Antibody side chains against Clostridium prophage pi2 protein 49

A helical arginine, met by acidic and aromatic side chains of an antibody light chain, marked this site on prophage pi2 protein 49 from Clostridium. Beyond it ran a stretch rich in glutamate. Nothing described here was measured: every structure and every effect on binding was a prediction.

The target sequence was: MLNVSKSITVTGQSMINGSQVVAMTATISTDGNNNANIVKTIINQELYTSNKVAVREDMEKFEEEVFKIEDGFVGGTENEVK

The starting antibody Fv was: VH: QVQLQQPGTELVKPGASVKLSCKASGYTYESDSIHWVKQRPGQGLEWIGHIRLNSGFANYNEKFKRMATLTVDKSSSTAYMQLSSLTSEDSAVYYCARRGRFKLGGMAYWGQGTSVTVSS VL: EIQMTQTTSSLSASLGDRVTISCRASQDIVFTVNWYQQKPDGTVKLLIYYADELESGVPSRFSGSGSGTDYSLTISNLEQEDIATYFCQQGSITLRTFGGGTKLEIK

Computed backbone of the complex, before any changes:
Amino acid sequence: MLNVSKSITVTGQSMINGSQVVAMTATISTDGNNNANIVKTIINQELYTSNKVAVREDMEKFEEEVFKIEDGFVGGTENEVK
Amino acid sequence: QVQLQQPGTELVKPGASVKLSCKASGYTYESDSIHWVKQRPGQGLEWIGHIRLNSGFANYNEKFKRMATLTVDKSSSTAYMQLSSLTSEDSAVYYCARRGRFKLGGMAYWGQGTSVTVSS
Amino acid sequence: EIQMTQTTSSLSASLGDRVTISCRASQDIVFTVNWYQQKPDGTVKLLIYYADELESGVPSRFSGSGSGTDYSLTISNLEQEDIATYFCQQGSITLRTFGGGTKLEIK
């Protein structure tokens, strides 16, 4: 029996003066089987420390983009108790 | 001013279900969400899941997926958590908490909690 | 899952003391740690977000620090109202997890 699942991978980065500071990746299940997994990785801690406000805002905006994508599936994907 | 209203206590028999409410008031924004947190007596805090108020999209801690269901009534800004097949181990205080925008998942606003007691 | 560890479960200190509560994550959480105060009556409030940002209305004697996997909450000039349990929490991934809590008592 063929079992098929679909997902969307979203990538983003926070940039300061052309340098990558934080890398972000999310995997969003389109079939409702798993929670979205948002992972953030520090690339340049020194630039983060000196640019905290801007980088933190980028991290939050990335999460908001992931939420928008998830919200788009509610009409086509029902929450199921197993 | 953001406030979360929860009923104070619920008494439930083993094997039954309960539906806990969390009424949100104050200004809301597009990605606003309600989180649910369990605390057994003398124990720490355990995240159950969250639900977004505008869409009803929910994420769950796998430990609670089989017994917890999150829903929202957008017209009344009320979030609900239904807990099923309760045992004495489910006796706890259940908090709802609201995400703070630009606080990276920080729960800026908390309800007072509902104390659920499961006994015969 | 990201485990959050607070190895000190209880702590006694005197008024005016400076105390530090530690929290370790099982992986790098990129400053996405929040700290909460739970009063004895059960009231919970956010103290610190983004590892080091003070929430509005929280006294400046509270501060947060850390990076990578190691974070801490510092309370300077301890006051009677600080009797509470303190929890760290990671917001790095969707599955939120809390530390086990550190109960602070004033002797």
């Amino acid at each position: 029996m063929l079992n098929v699942s679909k997902s969307i991978t979203v990538t983003g980065q926070s940039m300061i003066n052309g340098s990558q500071v934080v890398a972000m990746t999310a995997t969003i299940s389109t079939d409702g089987n798993n929670n979205a997994n948002i992972v953030k990785t520090i690339i340049n801690q020194e630039l983060y420390t000196s640019n905290k406000v801007a980088v933190r805002e980028d991290m939050e905006k990335f999460e908001e983009e992931v939420f928008k994508i998830e919200d788009g599936f509610v009409g086509g994907t029902e929450n199921e108790v197993k | 001013q953001v406030q979360l209203q929860q009923p104070g206590t619920e008494l439930v028999k083993p094997g039954a279900s309960v539906k806990l409410s969390c009424k949100a008031s104050g200004y809301t924004y597009e990605s606003d969400s309600i989180h649910w947190v369990k605390q057994r007596p003398g124990q720490g805090l355990e995240w159950i899941g969250h639900i977004r108020l505008n869409s009803g999209f929910a994420n769950y801690n796998e430990k609670f997926k089989r017994m917890a269901t999150l829903t929202v009534d957008k017209s009344s800004s009320t979030a609900y958590m239904q807990l099923s097949s309760l045992t004495s181990e489910d006796s706890a205080v259940y908090y709802c908490a609201r995400r703070g925008r630009f606080k990276l998942g920080g729960m800026a606003y908390w309800g007072q909690g509902t104390s659920v007691t499961v006994s015969s | 899952e990201i485990q959050m560890t607070q190895t000190t479960s209880s702590l006694s200190a005197s008024l005016g003391d400076r105390v530090t509560i530690s929290c370790r994550a099982s992986q790098d959480i990129v400053f996405t740690v929040n700290w909460y105060q739970q009063k004895p009556d059960g009231t919970v409030k956010l103290l610190i977000y983004y590892a080091d940002e003070l929430e509005s209305g929280v006294p400046s004697r509270f501060s947060g620090s850390g990076s990578g996997t190691d974070y801490s909450l510092t309370i300077s000039n301890l006051e009677q109202e600080d009797i509470a349990t303190y929890f760290c929490q990671q917001g790095s991934i969707t599955l939120r997890t809390f530390g086990g809590g550190t109960k602070l008592e004033i002797k």

Binder residues carry H: or L: for the heavy or light chain, target residues have no prefix, and numbering is sequential along each chain. Each round of swaps was compared with the working design, the best so far.

Round one tried H:Phe57→Tyr + L:Ser92→Gln + L:Arg96→Thr. The phenylalanine, in CDR-H2, lay against Glu70 and Val74; in CDR-L3, the serine's backbone hydrogen-bonded to Lys40 and the arginine had no lasting partner. Predicted stability was about unchanged, so the starting design stayed. Tyrosine kept the same neighbors and glutamine bonded to the Lys40 backbone, apparently an even trade.

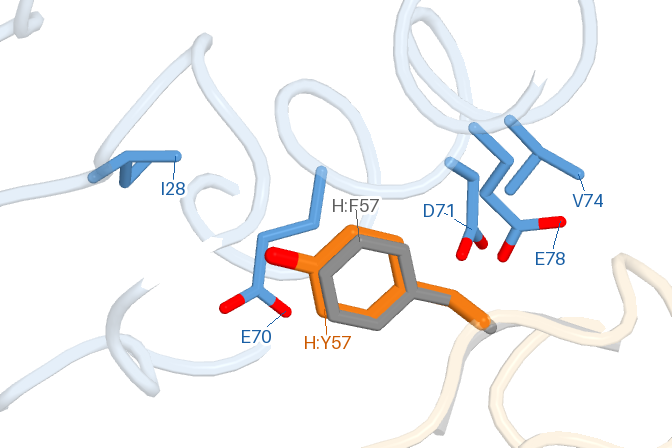
H:Phe57→Tyr near Glu70 and Val74, with the old side chain gray, the new one orange and target residues blue. These views use one predicted model apiece and draw its polar contacts as dashes; some don't hold up in repeat predictions, and the text doesn't count them.

Next came H:Phe57→His + H:Arg101→Ser + H:Leu104→Phe. In CDR-H3, the arginine formed a salt bridge with Glu64, while the leucine touched Met59 and bonded through its backbone to Glu60. The swaps were predicted to destabilize the complex. The pose shifted, the bridge vanished and the bulkier phenylalanine lay against Arg56 and Glu60, perhaps disturbing L:Tyr50, which lost its hydrogen bonds to Arg56.

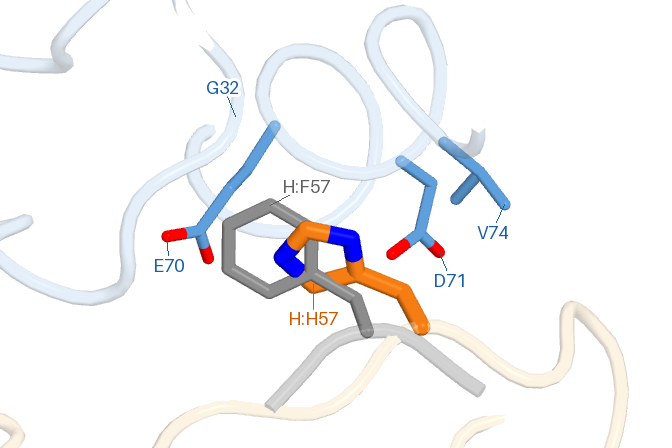
H:Phe57→His near Glu70, Asp71 and Val74.

Round three changed CDR-H2 with H:Arg52→Gly + H:Asn54→His + H:Gly56→Thr. The arginine rested on Phe67 and paired with Glu70 and Asp71; the others touched little. A large destabilization was predicted. Threonine reached Asn79 and Glu80, but that probably could not repay the loss of a positive charge beside those acids.

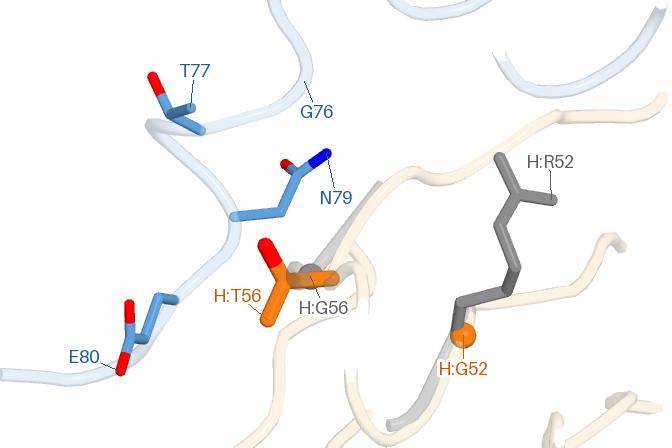
H:Arg52→Gly + H:Gly56→Thr with Asn79 and Glu80, the old binder overlaid on the new pose.

In round four, H:Glu30→Ile + H:Ser55→Thr + H:Phe57→Tyr replaced an unengaged CDR-H1 glutamate, a serine hydrogen-bonded to Asp71, and the ring beside Val74. The modelled complex was destabilized. Isoleucine reached Lys68 and the other two kept their contacts, but the pose moved, possibly at the expense of light-chain contacts with Lys40 and Arg56.

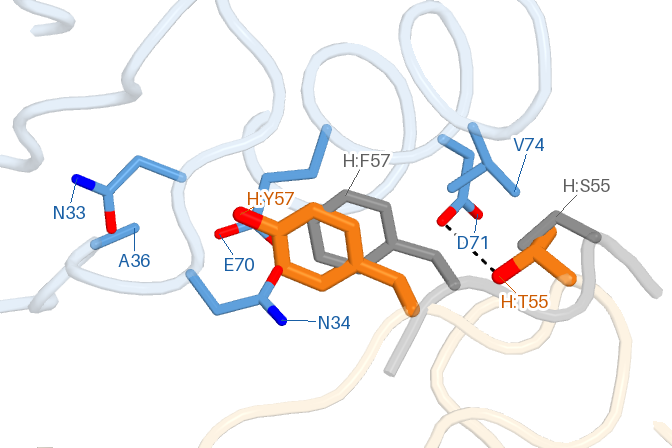
H:Phe57→Tyr + H:Ser55→Thr near Glu70, Asp71 and Val74.

Round five combined H:Phe57→Glu + H:Asn59→Tyr + H:Gly105→Ser + L:Tyr50→Phe. The main old contacts were H:Phe57's packing and the hydrogen bonds between L:Tyr50, in CDR-L2, and Arg56. This was predicted to destabilize the complex greatly. Those bonds disappeared, as did the bridge from H:Arg52 to Glu70. The new glutamate touched only Gly75, plausibly repelled by the nearby acids.

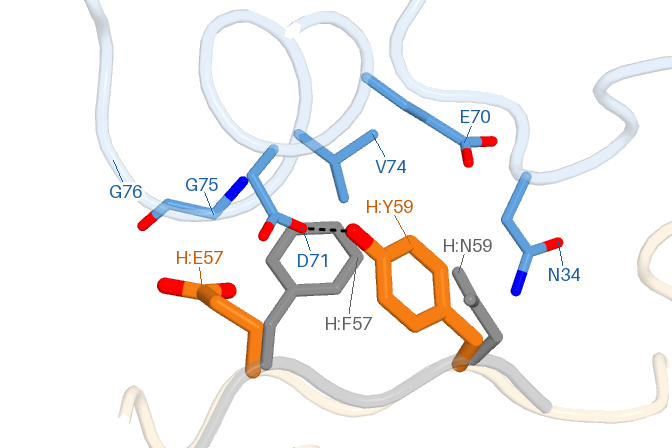
H:Phe57→Glu + H:Asn59→Tyr with Asn34, Glu70 and Gly75, the old binder overlaid on the new pose.

Round six brought H:Ala58→Ser + H:Arg99→Tyr + L:Val30→Arg + L:Asp52→Met. The alanine was unengaged, the arginine paired with Glu60 and Glu63, the valine touched Lys40 and Ile42, and the aspartate paired with Lys52 and Arg56. The prediction was strong destabilization. In a shifted pose, neither tyrosine nor methionine found a partner, suggesting that the lost charge pairs mattered.

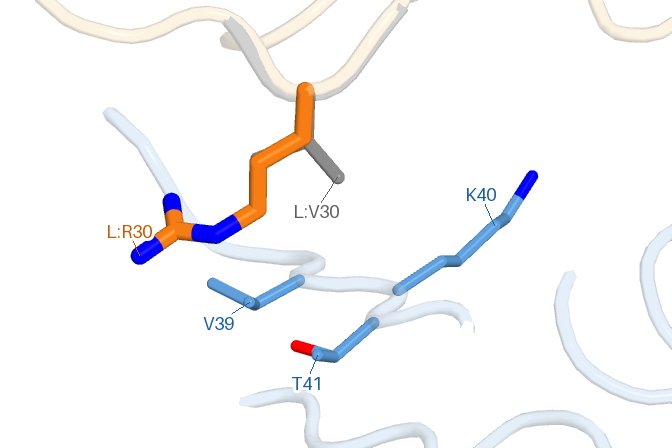
L:Val30→Arg with Val39 and Lys40, the old binder overlaid on the new pose.

Round seven tried L:Phe31→Ala + L:Glu53→Asn + L:Ile93→Thr. The phenylalanine lay on Tyr48, the glutamate paired with Arg56, and the isoleucine grazed Asn37 and Ile38. Computed stability hardly moved, and the swaps were dropped. The ring contact and salt bridge faded while L:Val30 reached Met59, so they seemed dispensable or compensated.

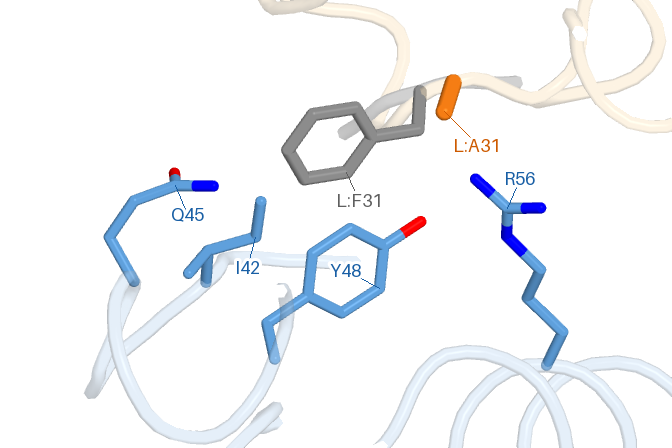
L:Phe31→Ala near Tyr48 and Arg56.

Round eight was H:Arg52→Leu + L:Tyr50→Phe + L:Asp52→Leu + L:Ser92→Gly, at residues making polar contacts with Glu70, Asp71, Arg56, Lys52 and Lys40. It was predicted to destabilize the complex. H:Leu52 still touched Phe67 and L:Phe50 met Met59, but nonpolar packing seemed a poor substitute for the salt bridges.

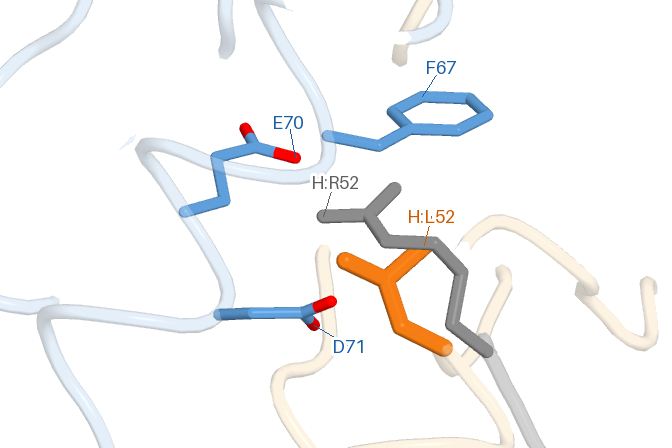
H:Arg52→Leu near Phe67, Glu70 and Asp71.

Round nine, L:Val30→Ala + L:Phe31→Leu + L:Tyr50→Arg + L:Asp52→Ile, altered the surface facing Lys40, Ile42, Tyr48, Lys52 and Arg56. Severe destabilization was predicted. No reliable pose emerged, so contacts could not explain it, though adding an arginine and removing an acid near basic residues may have caused repulsion.

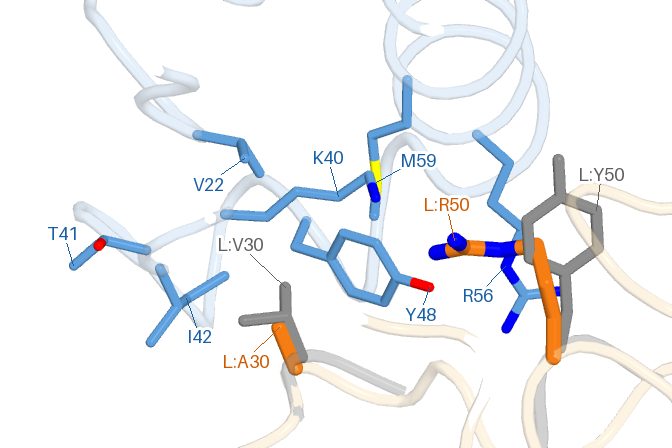
L:Val30→Ala + L:Tyr50→Arg with Lys40, Ile42 and Arg56, the variant overlaid on the earlier pose.

Round ten used H:Phe57→Tyr + H:Arg99→Lys + H:Phe102→Gly + L:Phe31→His. H:Arg99 and H:Phe102 both engaged Glu60, while the other rings lay by Val74 and Tyr48. The predicted effect was roughly neutral, and the starting design remained. Lysine kept the Glu60 bridge, L:Arg96 took up Glu63, and histidine hydrogen-bonded to Tyr48 and Arg56, perhaps offsetting the packing that glycine gave up.

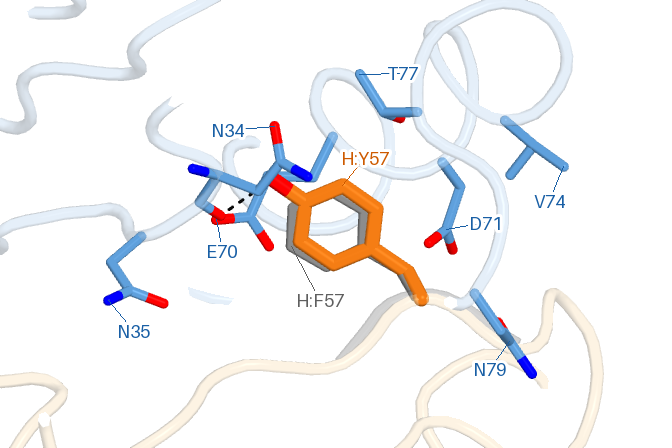
H:Phe57→Tyr near Asn34, Glu70 and Val74.

Round eleven introduced H:Ser31→Phe + L:Thr32→Leu + L:Thr94→Tyr. The CDR-H1 serine only brushed Glu64 and Phe67, the CDR-L1 threonine brushed Met59, and L:Thr94 bonded to the Ala36 backbone. The set was predicted to stabilize the complex and became the working design. Phenylalanine covered Glu64, Phe67 and Lys68, leucine met Lys40, and tyrosine met Asn35. Larger side chains probably filled loose parts of the interface, though no single swap could be credited.

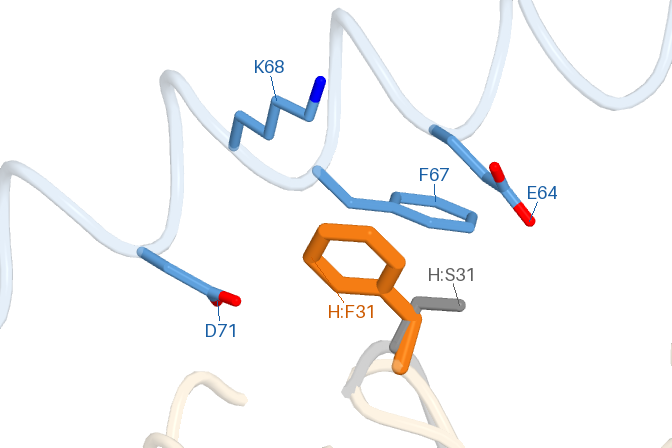
H:Ser31→Phe near Glu64, Phe67 and Lys68.

On that background came H:Phe57→Tyr + H:Arg99→Lys + L:Val33→Leu, changing the ring on Glu70 and Val74, the partner of Glu60, and a valine without steady contact. Predicted stability held level, and nothing was adopted. Tyrosine added Asn34 and lysine preserved the bridge, as might be expected of conservative swaps.

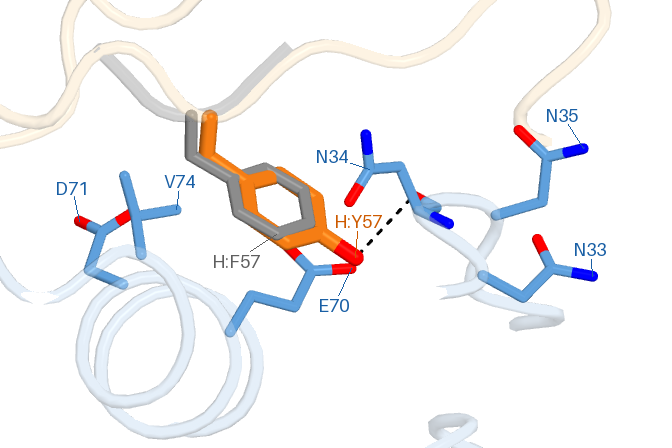
H:Phe57→Tyr with Asn34, Glu70 and Val74.

Round thirteen tried H:Arg52→Tyr + H:Phe57→Met + H:Phe102→Leu + H:Leu104→Phe. The first two faced the patch around Glu70; H:Phe102 now touched Glu57 and Glu60, and H:Leu104 sat among Lys40, Met59, Glu60 and Glu63. These swaps were predicted to destabilize the complex sharply. The pose was too uncertain to read, leaving lost charge and crowding as guesses.

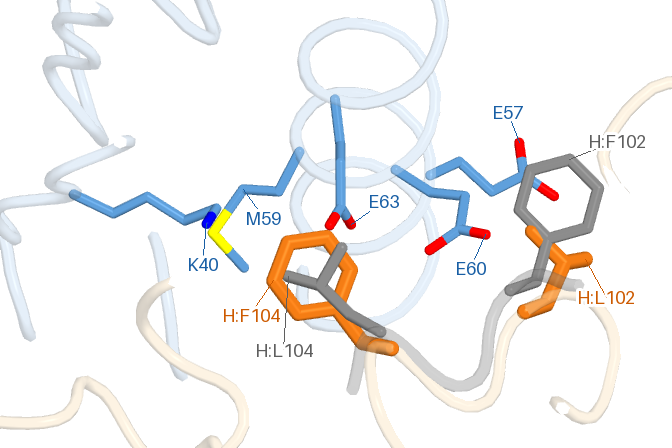
H:Leu104→Phe + H:Phe102→Leu with Glu57, Met59 and Glu60.

Round fourteen, H:Phe31→Ile + L:Tyr50→Ile + L:Asp52→Arg, changed the ring on Phe67 and partners of Arg56. Destabilization was the prediction. H:Ile31 fell short of Lys68, L:Ile50 touched Arg56 without hydrogen bonds, and the arginine found no partner, probably because Lys52 and Arg56 shared its charge.

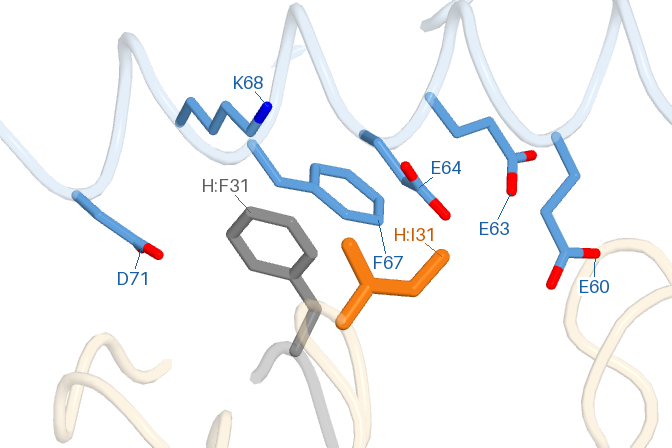
H:Phe31→Ile near Glu64, Phe67 and Lys68.

Round fifteen combined H:Phe31→Ser + H:Phe57→Asn + H:Leu104→Ser + L:Tyr94→Thr, whose old side chains lay around Phe67, Val74, Met59 and Asn35, respectively. This was computed to destabilize the complex. Hydrogen bonds formed to Asp71 and the Ala36 backbone, but H:Ser31 kept only Glu64 and H:Ser104 lost touch. The small polar residues probably buried too little surface.

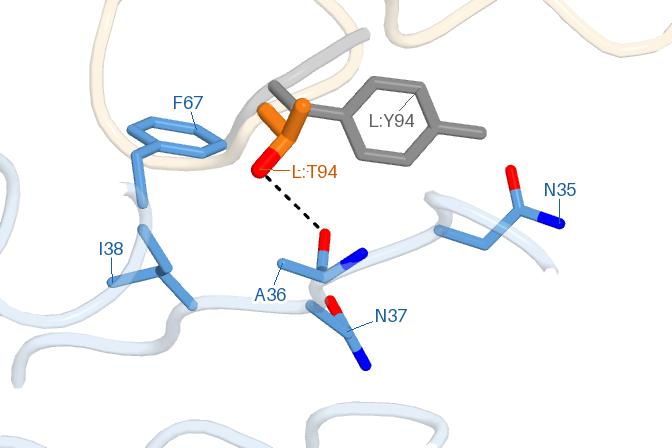
L:Tyr94→Thr near Asn35, Ala36 and Ile38.

Round sixteen was H:Arg52→Tyr + H:Leu104→Gln + L:Glu53→Ala + L:Ile93→Gln. The arginine bridged Glu70 and Asp71, the leucine nestled by Met59, the glutamate paired with Arg56, and the isoleucine grazed Ile38. The modelled complex was greatly destabilized. Tyrosine kept Phe67 and hydrogen-bonded to Glu70, while H:Gln104 merely skimmed Glu60. Losing salt bridges and packing together was the likely cause.

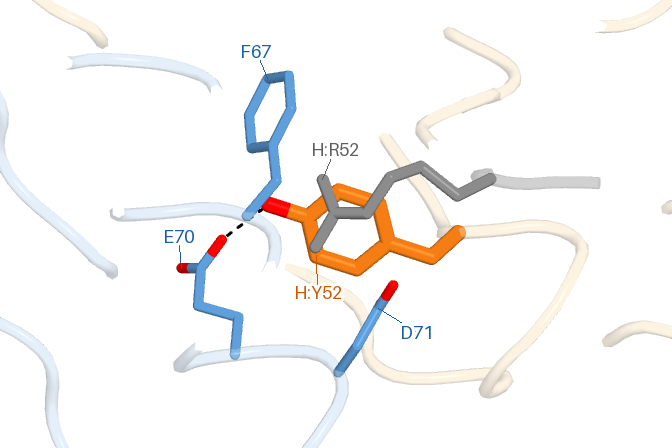
H:Arg52→Tyr near Phe67, Glu70 and Asp71.

Round seventeen tried H:Phe57→Tyr + H:Arg99→Lys + H:Phe102→Gly + L:Ile93→Ser. The first residue lay on Glu70 and Val74, the next two engaged Glu60, and the isoleucine grazed Ile38. The swaps were predicted to stabilize the complex and were kept. Tyrosine touched Glu70 and Phe73, lysine held Glu60, L:Tyr94 reached Ile38 and H:Lys65 bonded to the Asn33 backbone, although H:Arg101 lost Glu64. Glycine and serine may have let the loops settle, but the same heavy-chain swaps belonged to the neutral set of round ten, so the cause remained unclear.

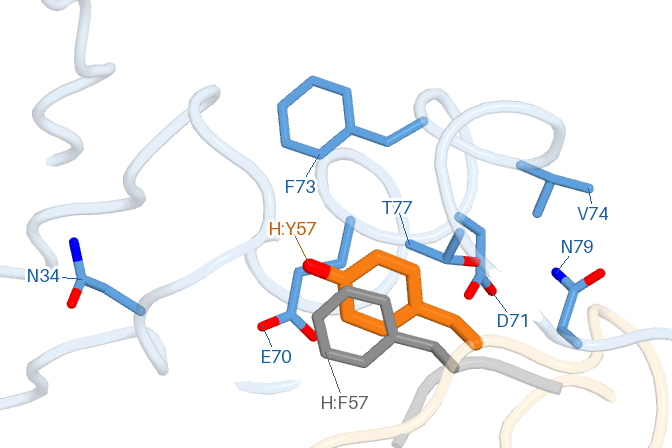
H:Phe57→Tyr near Glu70, Phe73 and Val74.

The best design overall carried the swaps of rounds eleven and seventeen, and was predicted to form a more stable complex than the start, with a confidently modelled interface. Its sequence was: VH: QVQLQQPGTELVKPGASVKLSCKASGYTYEFDSIHWVKQRPGQGLEWIGHIRLNSGYANYNEKFKRMATLTVDKSSSTAYMQLSSLTSEDSAVYYCARKGRGKLGGMAYWGQGTSVTVSS VL: EIQMTQTTSSLSASLGDRVTISCRASQDIVFLVNWYQQKPDGTVKLLIYYADELESGVPSRFSGSGSGTDYSLTISNLEQEDIATYFCQQGSSYLRTFGGGTKLEIK

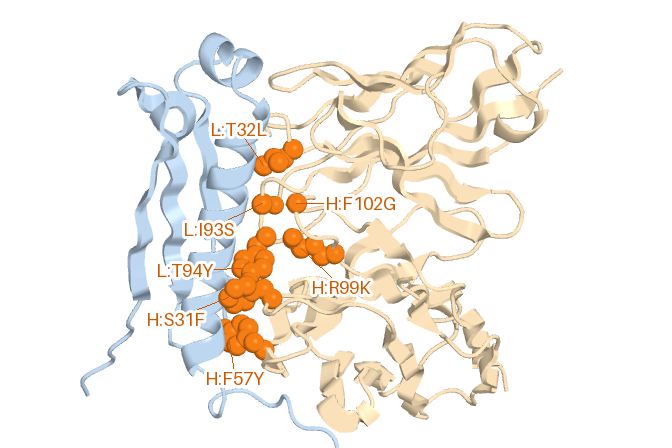
The whole final complex, with the target pale blue, the binder pale orange and side chains differing from the start as orange spheres.

Taken together, the predictions favored matching the target's charges: H:Arg52 against Glu70 and Asp71, lysine or arginine at H:99 against Glu60, and L:Asp52 against Lys52 and Arg56, with L:Tyr50 hydrogen-bonding alongside. Around these they favored fitted packing: leucine at H:104 by Met59, phenylalanine or tyrosine at H:57 by Glu70, and the group of H:Phe31, L:Leu32 and L:Tyr94. The rings at L:31 and H:102 appeared replaceable. Although no swap was tested alone, the predictions argued against removing the charge at H:52 or L:52, replacing L:Tyr50, putting an aromatic or polar residue at H:104, or facing either charged patch with a like charge.